# Designing a minibinder against EutR

A tryptophan, the bulkiest of side chains, sits among leucines, isoleucines and a phenylalanine on our target, the HTH-type DNA-binding transcriptional activator EutR from Gammaproteobacteria. Every structure and change in binding here comes from prediction, not measurement.

Target sequence: MLDLCNQLHVSRRTLQNAFHAILGIGPNAWLKRIRLNAVRRELISPWSQSSTVKEAAMQWGFWHLGQFATDYQQLFAEKPSLTLHQRMRQWM

Starting binder: MSSKFEIVEELFREIRELYKKYRENRDINVKDLREYVAEQGSKLGGVDKKFDAFVALMKFAIIISKDDEDFEEFLQMIKDKMKKYIEKKS

The predicted pose of the binder on its target:
């Protein structure tokens, strides 16, 4: 977060205020959404080196797998295990 | 109203072009984005504090996004909010 503020030439307060005023969420919530998107892209991809939901989630910094699964399902309206299972059907 | 929406469309088209350049060369300076957006903002009824918030989010979208889909998702959200903001001002 601090390194991003330096690149943006804005204070952390300014960035947080912009996010809440315009989007109604914080910048950390958006960064988590980006990480969840990255996990989903990995679960779908037939070229992924991750063979389990756990491996994909941990690669993107999700160490609390119960909370990850809840957050993932809230964003994508499906469990991450279902996403991985559908990769096998879609690409086979 | 429709000309203001056209200005918004042009603005976001140019932000996409800046993103493509930034992705190719991370040394590209995004500092001038505020001046460019302020010029377009004067056409949209003036530059205010909420407009500065939009600029901060546009910079964030360009710098943080490493995947085109993430960038487009974020940029579309910002654009939708800007259109609604402009509607309320008119």
């Amino acid at each position: 977060m601090l390194d991003l503020c330096n690149q943006l030439h804005v204070s952390r307060r300014t960035l947080q205020n912009a996010f809440h005023a315009i989007l109604g969420i914080g910048p950390n919530a958006w960064l988590k959404r980006i990480r969840l998107n990255a996990v989903r892209r990995e679960l779908i991809s037939p070229w992924s080196q991750s063979s389990t939901v756990k491996e994909a989630a941990m690669q993107w910094g999700f160490w609390h797998l119960g909370q990850f699964a809840t957050d993932y399902q809230q964003l994508f309206a499906e469990k991450p295990s279902l996403t991985l299972h559908q990769r096998m059907r879609q690409w086979m | 109203m429709s000309s203001k929406f056209e200005i918004v469309e042009e603005l976001f088209r140019e932000i996409r072009e800046l993103y493509k350049k930034y992705r190719e060369n991370r040394d590209i300076n995004v500092k001038d984005l505020r001046e460019y957006v302020a010029e377009q903002g004067s056409k949209l009824g003036g530059v205010d504090k909420k407009f500065d918030a939009f600029v901060a989010l546009m910079k964030f979208a360009i710098i943080i996004s490493k995947d085109d889909e993430d960038f487009e998702e974020f940029l579309q959200m910002i654009k939708d909010k800007m259109k609604k903001y402009i509607e309320k001002k008119s």

The 90-residue binder meets this hydrophobic patch, including the tryptophan, W30, mainly through helices 3 and 4. Nearby, its acidic residues face target R33 and R41. Each mutation is made in the binder's running best, initially the starting design.

## M77L

Problem: Say whether M77L, in helix 4, raises predicted binding.

Solution: It doesn't; predicted binding is flat. Methionine touches target L23 and W30, while the shorter leucine keeps only W30. Binder F60 also picks up target L4. Either hydrophobic side chain seems adequate, and M77 stays.

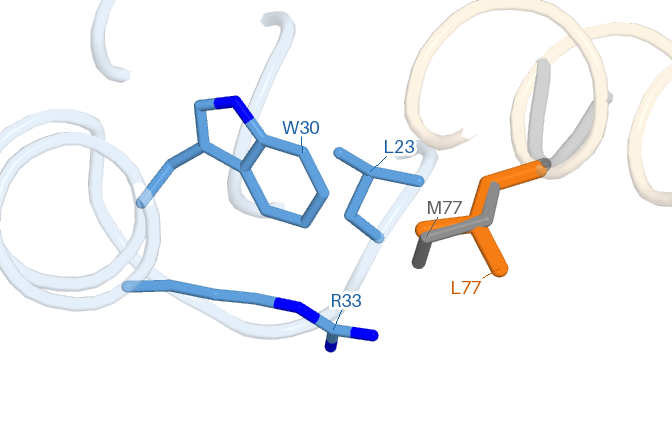
M77L beside target L23, W30 and R33, with the old side chain gray, the new one orange and target residues blue. Here and below, any dashes link polar atoms that lie close in one sampled model; only those that persist from model to model count as bonds in the text.

## D67H

Problem: Might the loop mutant D67H be expected to bind more poorly?

Solution: No; it should bind better. Aspartate forms a salt bridge with target R41, whereas histidine only rests against it. An imidazole can stack on arginine, but the contacts alone don't explain the gain. D67H is carried forward.

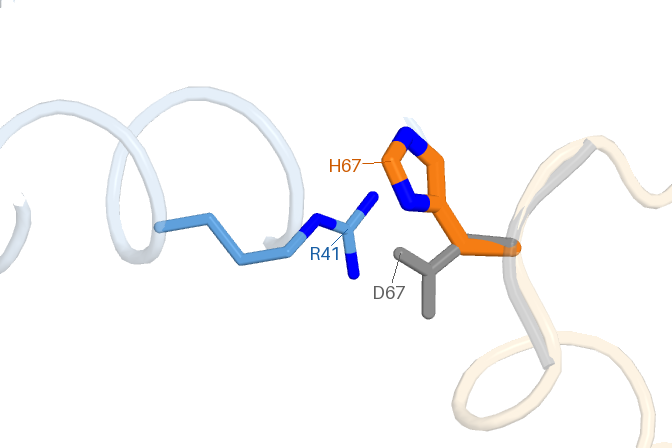
D67H beside target R41.

## S65H

Problem: Does S65H, in the same loop, favour binding or disfavour it?

Solution: It favours it, by prediction. Serine has no lasting contact with the target. Histidine hydrogen-bonds to target W30 and lies against both W30 and I34. Its polar ring probably adds enough to outweigh binder F60 and I64 losing target L31. The running best now carries H65 and H67.

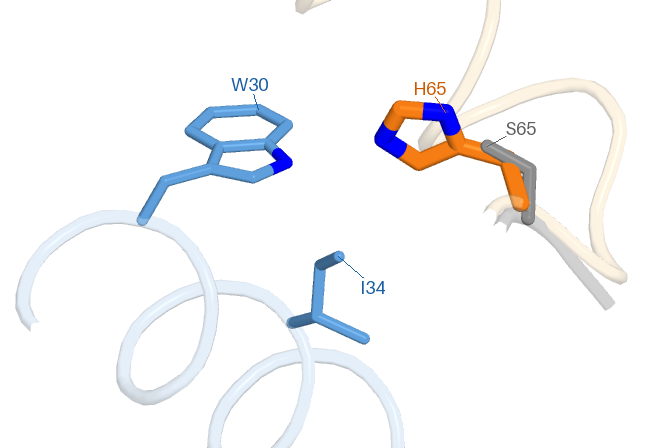
S65H with target W30 and I34.

## A53H

Problem: Is A53H, in helix 3, a gain-of-affinity substitution?

Solution: No, computed affinity is essentially unchanged. Alanine touches target A18 and I22, and histidine adds N17 and A21. The ring finds room, but its extra contacts apparently bring no net benefit. A53 stays.

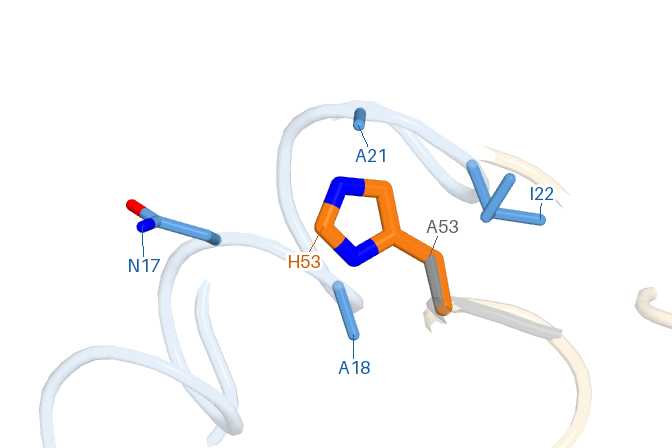
A53H with target N17, A18, A21 and I22.

## F54W

Problem: Rank F54W, in helix 3, against the running best: which binds more strongly?

Solution: Neither; they look equivalent in the model. Both rings lean on target I22. Binder K81 gains target L23 while binder K50 loses I22. Phenylalanine seems to provide enough surface already, and it is retained.

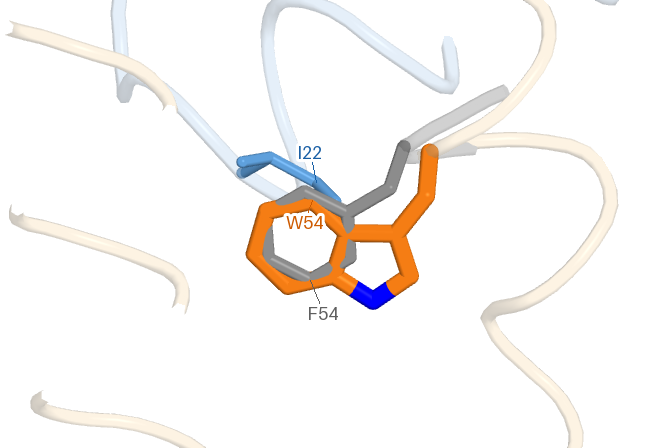
F54W beside target I22.

## F54K

Problem: Say whether F54K raises predicted binding.

Solution: It doesn't; it lowers predicted binding sharply. The mutant cannot be placed reliably on the target, so its contacts are unknown. Replacing the ring that covers target I22 with a flexible, charged chain plausibly removes hydrophobic support. F54 stays.

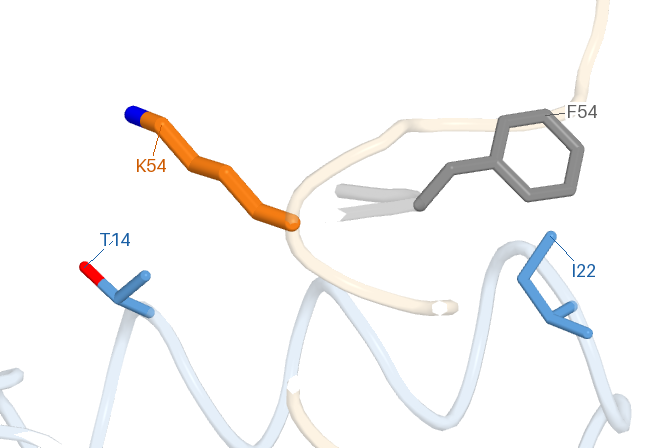
F54K with target T14 and I22.

## Y85F

Problem: Might Y85F, in helix 4, be expected to bind more poorly?

Solution: No; binding should be similar. Neither residue keeps in contact with the target, so removing the hydroxyl probably matters little to the interface. The running best keeps Y85.

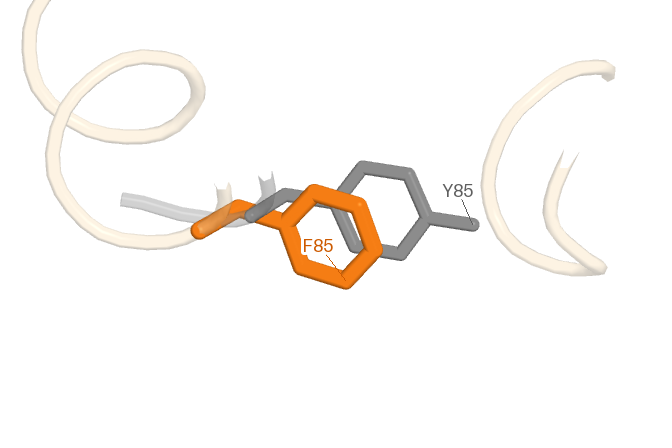
Y85F, with no target residue near enough to draw.

## L57I

Problem: Does L57I, in helix 3, favour binding or disfavour it?

Solution: The prediction disfavours it. Leucine nestles against target A18, F19, I22 and L23, and isoleucine loses L23. Binder I78 and K81 pick up that residue, but binder F54 and K81 lose target I22, and binder F60 loses target L15. Branching closer to the backbone seems to unsettle the surrounding fit. L57 stays.

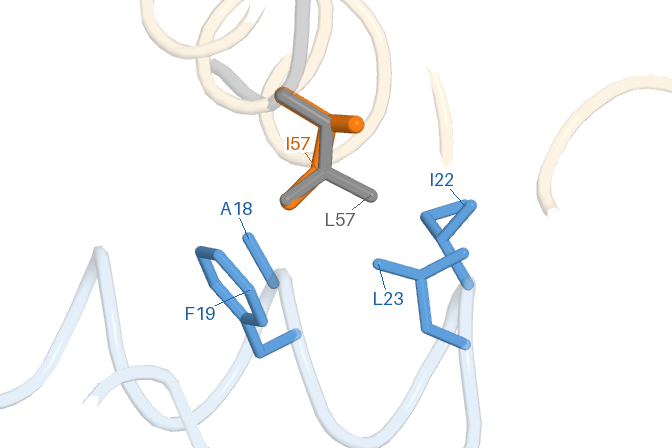
L57I among target A18, F19, I22 and L23.

## L57K

Problem: Is L57K a gain-of-affinity substitution?

Solution: No, it greatly reduces predicted affinity, and no dependable bound arrangement emerges. In leucine's place, lysine would bury a charge among nonpolar target side chains, a likely reason for the loss. The mutant is set aside.

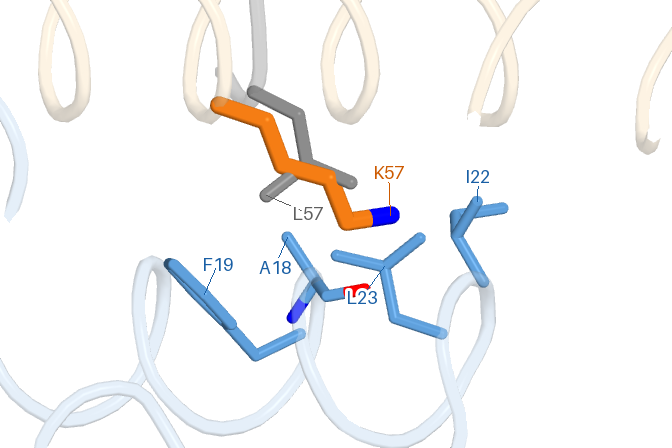
L57K laid onto the earlier design's pose, with target A18, F19, I22 and L23.

## K81R

Problem: Rank K81R, in helix 4, against the running best: which binds more strongly?

Solution: Neither; the predictions are about level. Lysine touches target I22. Arginine keeps that contact, adds target L23 and hydrogen-bonds to the I22 backbone. Such a bond may do little more than replace one to water. K81 stays.

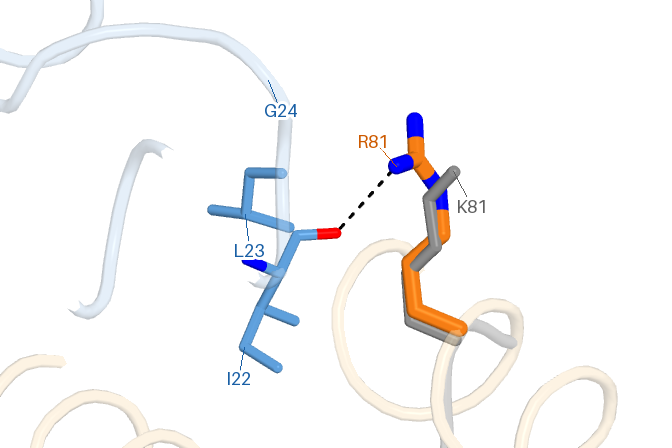
K81R with target I22, L23 and G24.

## F54Y

Problem: Say whether F54Y raises predicted binding.

Solution: It doesn't; computed binding holds steady. Tyrosine rests on target I22 as phenylalanine does, and binder K31 gains target H9. Together with tryptophan and lysine, this suggests that an aromatic ring suits the position, whichever it is. F54 remains.

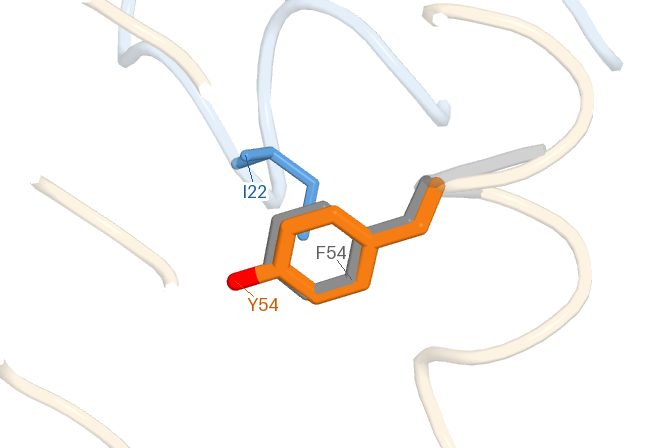
F54Y beside target I22.

## E73R

Problem: Might E73R, in helix 4, be expected to bind more poorly?

Solution: No; similar binding is expected. Glutamate lies against target W30 and forms a salt bridge with target R33. Arginine keeps the W30 contact but brings a positive charge near R33. The bridge therefore seems to contribute little, perhaps because water screens these charges. E73 stays.

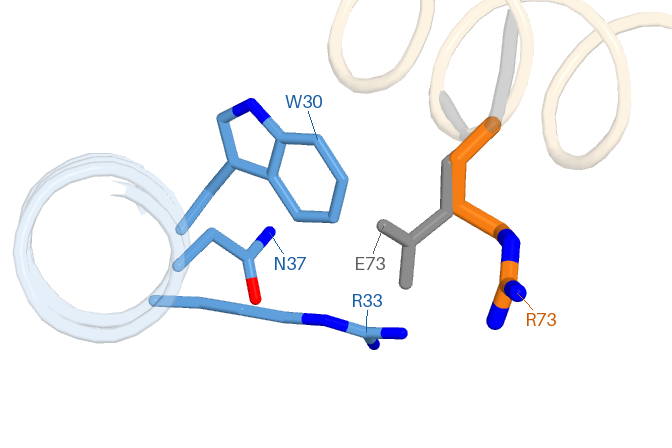
E73R with target W30, R33 and N37.

## A53F

Problem: Does A53F favour binding or disfavour it?

Solution: Neither, the model suggests. Like histidine, phenylalanine keeps target A18 and I22 and adds N17 and A21. A more hydrophobic ring seems to gain nothing extra from this surface, so alanine is retained.

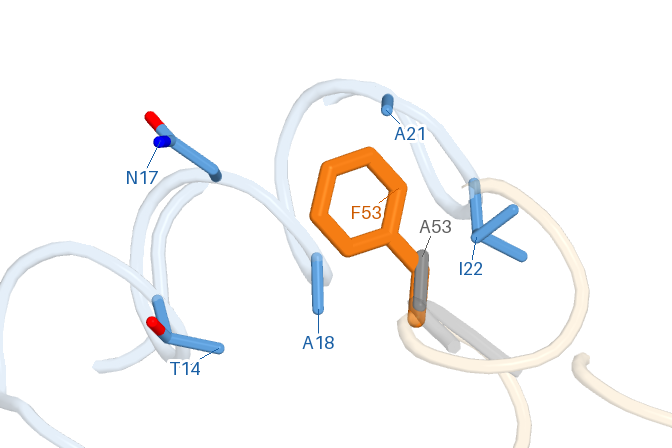
A53F with target T14, N17, A18, A21 and I22.

## K59R

Problem: Is K59R, in helix 3, a gain-of-affinity substitution?

Solution: No, predicted affinity hardly moves. Both side chains only graze target L8, and exchanging one long, positive residue for another at the margin probably changes little. K59 stays.

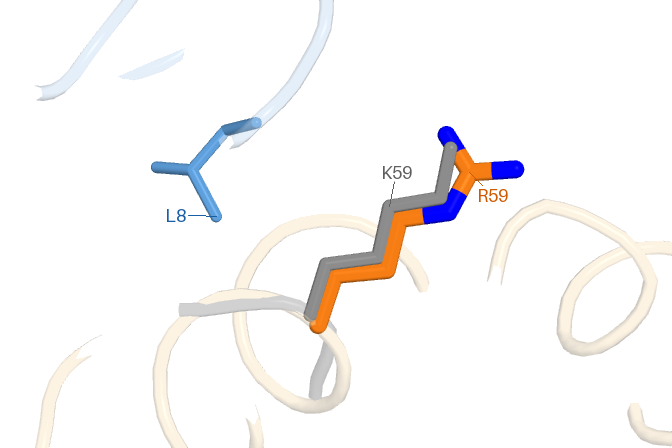
K59R near target L8.

## D70K

Problem: Rank D70K, in helix 4, against the running best: which binds more strongly?

Solution: The running best is predicted to bind far more strongly. Aspartate touches target I34, hydrogen-bonds to N37 and forms a salt bridge with R41. Lysine gives these up and merely brushes R41. Lost polar bonds and charge repulsion probably both contribute. D70 stays.

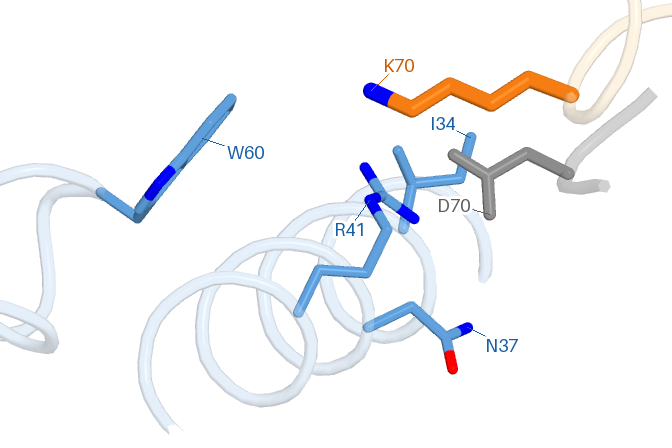
D70K with target I34, N37, R41 and W60.

## F60L

Problem: Say whether F60L, in helix 3, raises predicted binding.

Solution: It doesn't; it lowers it in the model. Phenylalanine spans target L4, L8, L15, F19 and W30, while leucine loses L15 and W30. The smaller side chain apparently underfills this hydrophobic hollow. F60 stays.

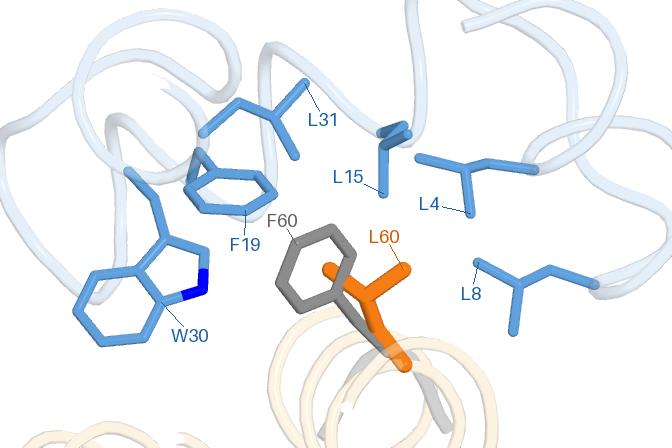
F60L among target L4, L8, L15, F19, W30 and L31.

## A53V

Problem: Might A53V be expected to bind more poorly?

Solution: Yes, much poorer binding is expected. Valine keeps alanine's contacts with target A18 and I22. Binder K59 gains target L8, but binder K50 loses target I22 and binder L57 loses target L23. Size alone is an unlikely cause, since histidine and phenylalanine are tolerated. Valine branches next to the backbone, which may crowd the interface or strain the helix. A53 stays.

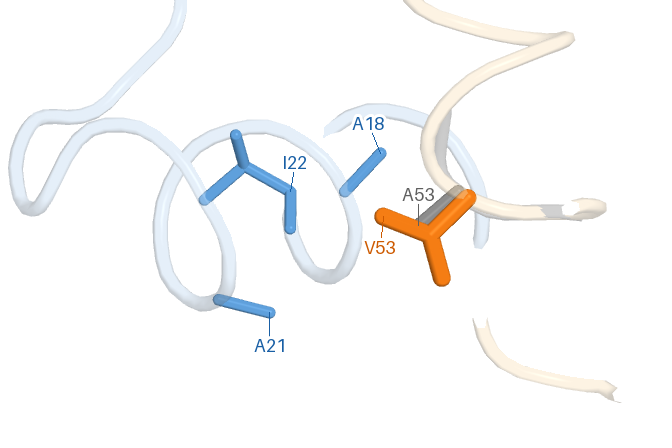
A53V with target A18, A21 and I22.

## What this target wants

The best design overall carries D67H and S65H. It is predicted to bind far better than the start, with a confidently modelled interface.

Final binder: MSSKFEIVEELFREIRELYKKYRENRDINVKDLREYVAEQGSKLGGVDKKFDAFVALMKFAIIIHKHDEDFEEFLQMIKDKMKKYIEKKS

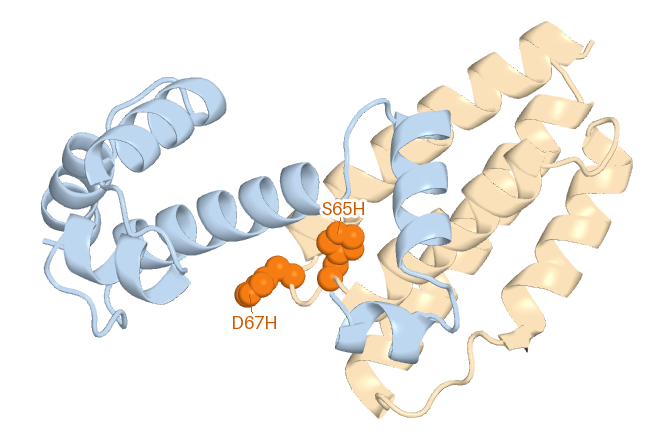
The whole final complex, with the target pale blue, the binder pale orange and side chains that differ from the start as orange spheres.

The predictions favour a well-fitted hydrophobic face on binder helix 3: phenylalanine at 60 to reach target L15 and W30, leucine at 57 against target F19, I22 and L23, and an aromatic ring at 54 over target I22. Alanine suffices at binder position 53. In helix 4, binder F74, which is untested, and M77 also cover target L23 and W30.

Beside this patch, the predictions favour histidine at binder position 65 against target W30 and I34, histidine at 67 against target R41, and aspartate at 70 to engage target N37 and R41. Binder positions 59, 73, 77, 81 and 85 tolerate the substitutions tried, without gain.

They argue against lysine at binder positions 54, 57 and 70, valine at 53, isoleucine at 57 and leucine at 60. Shape and placement appear to matter more than simply adding contacts.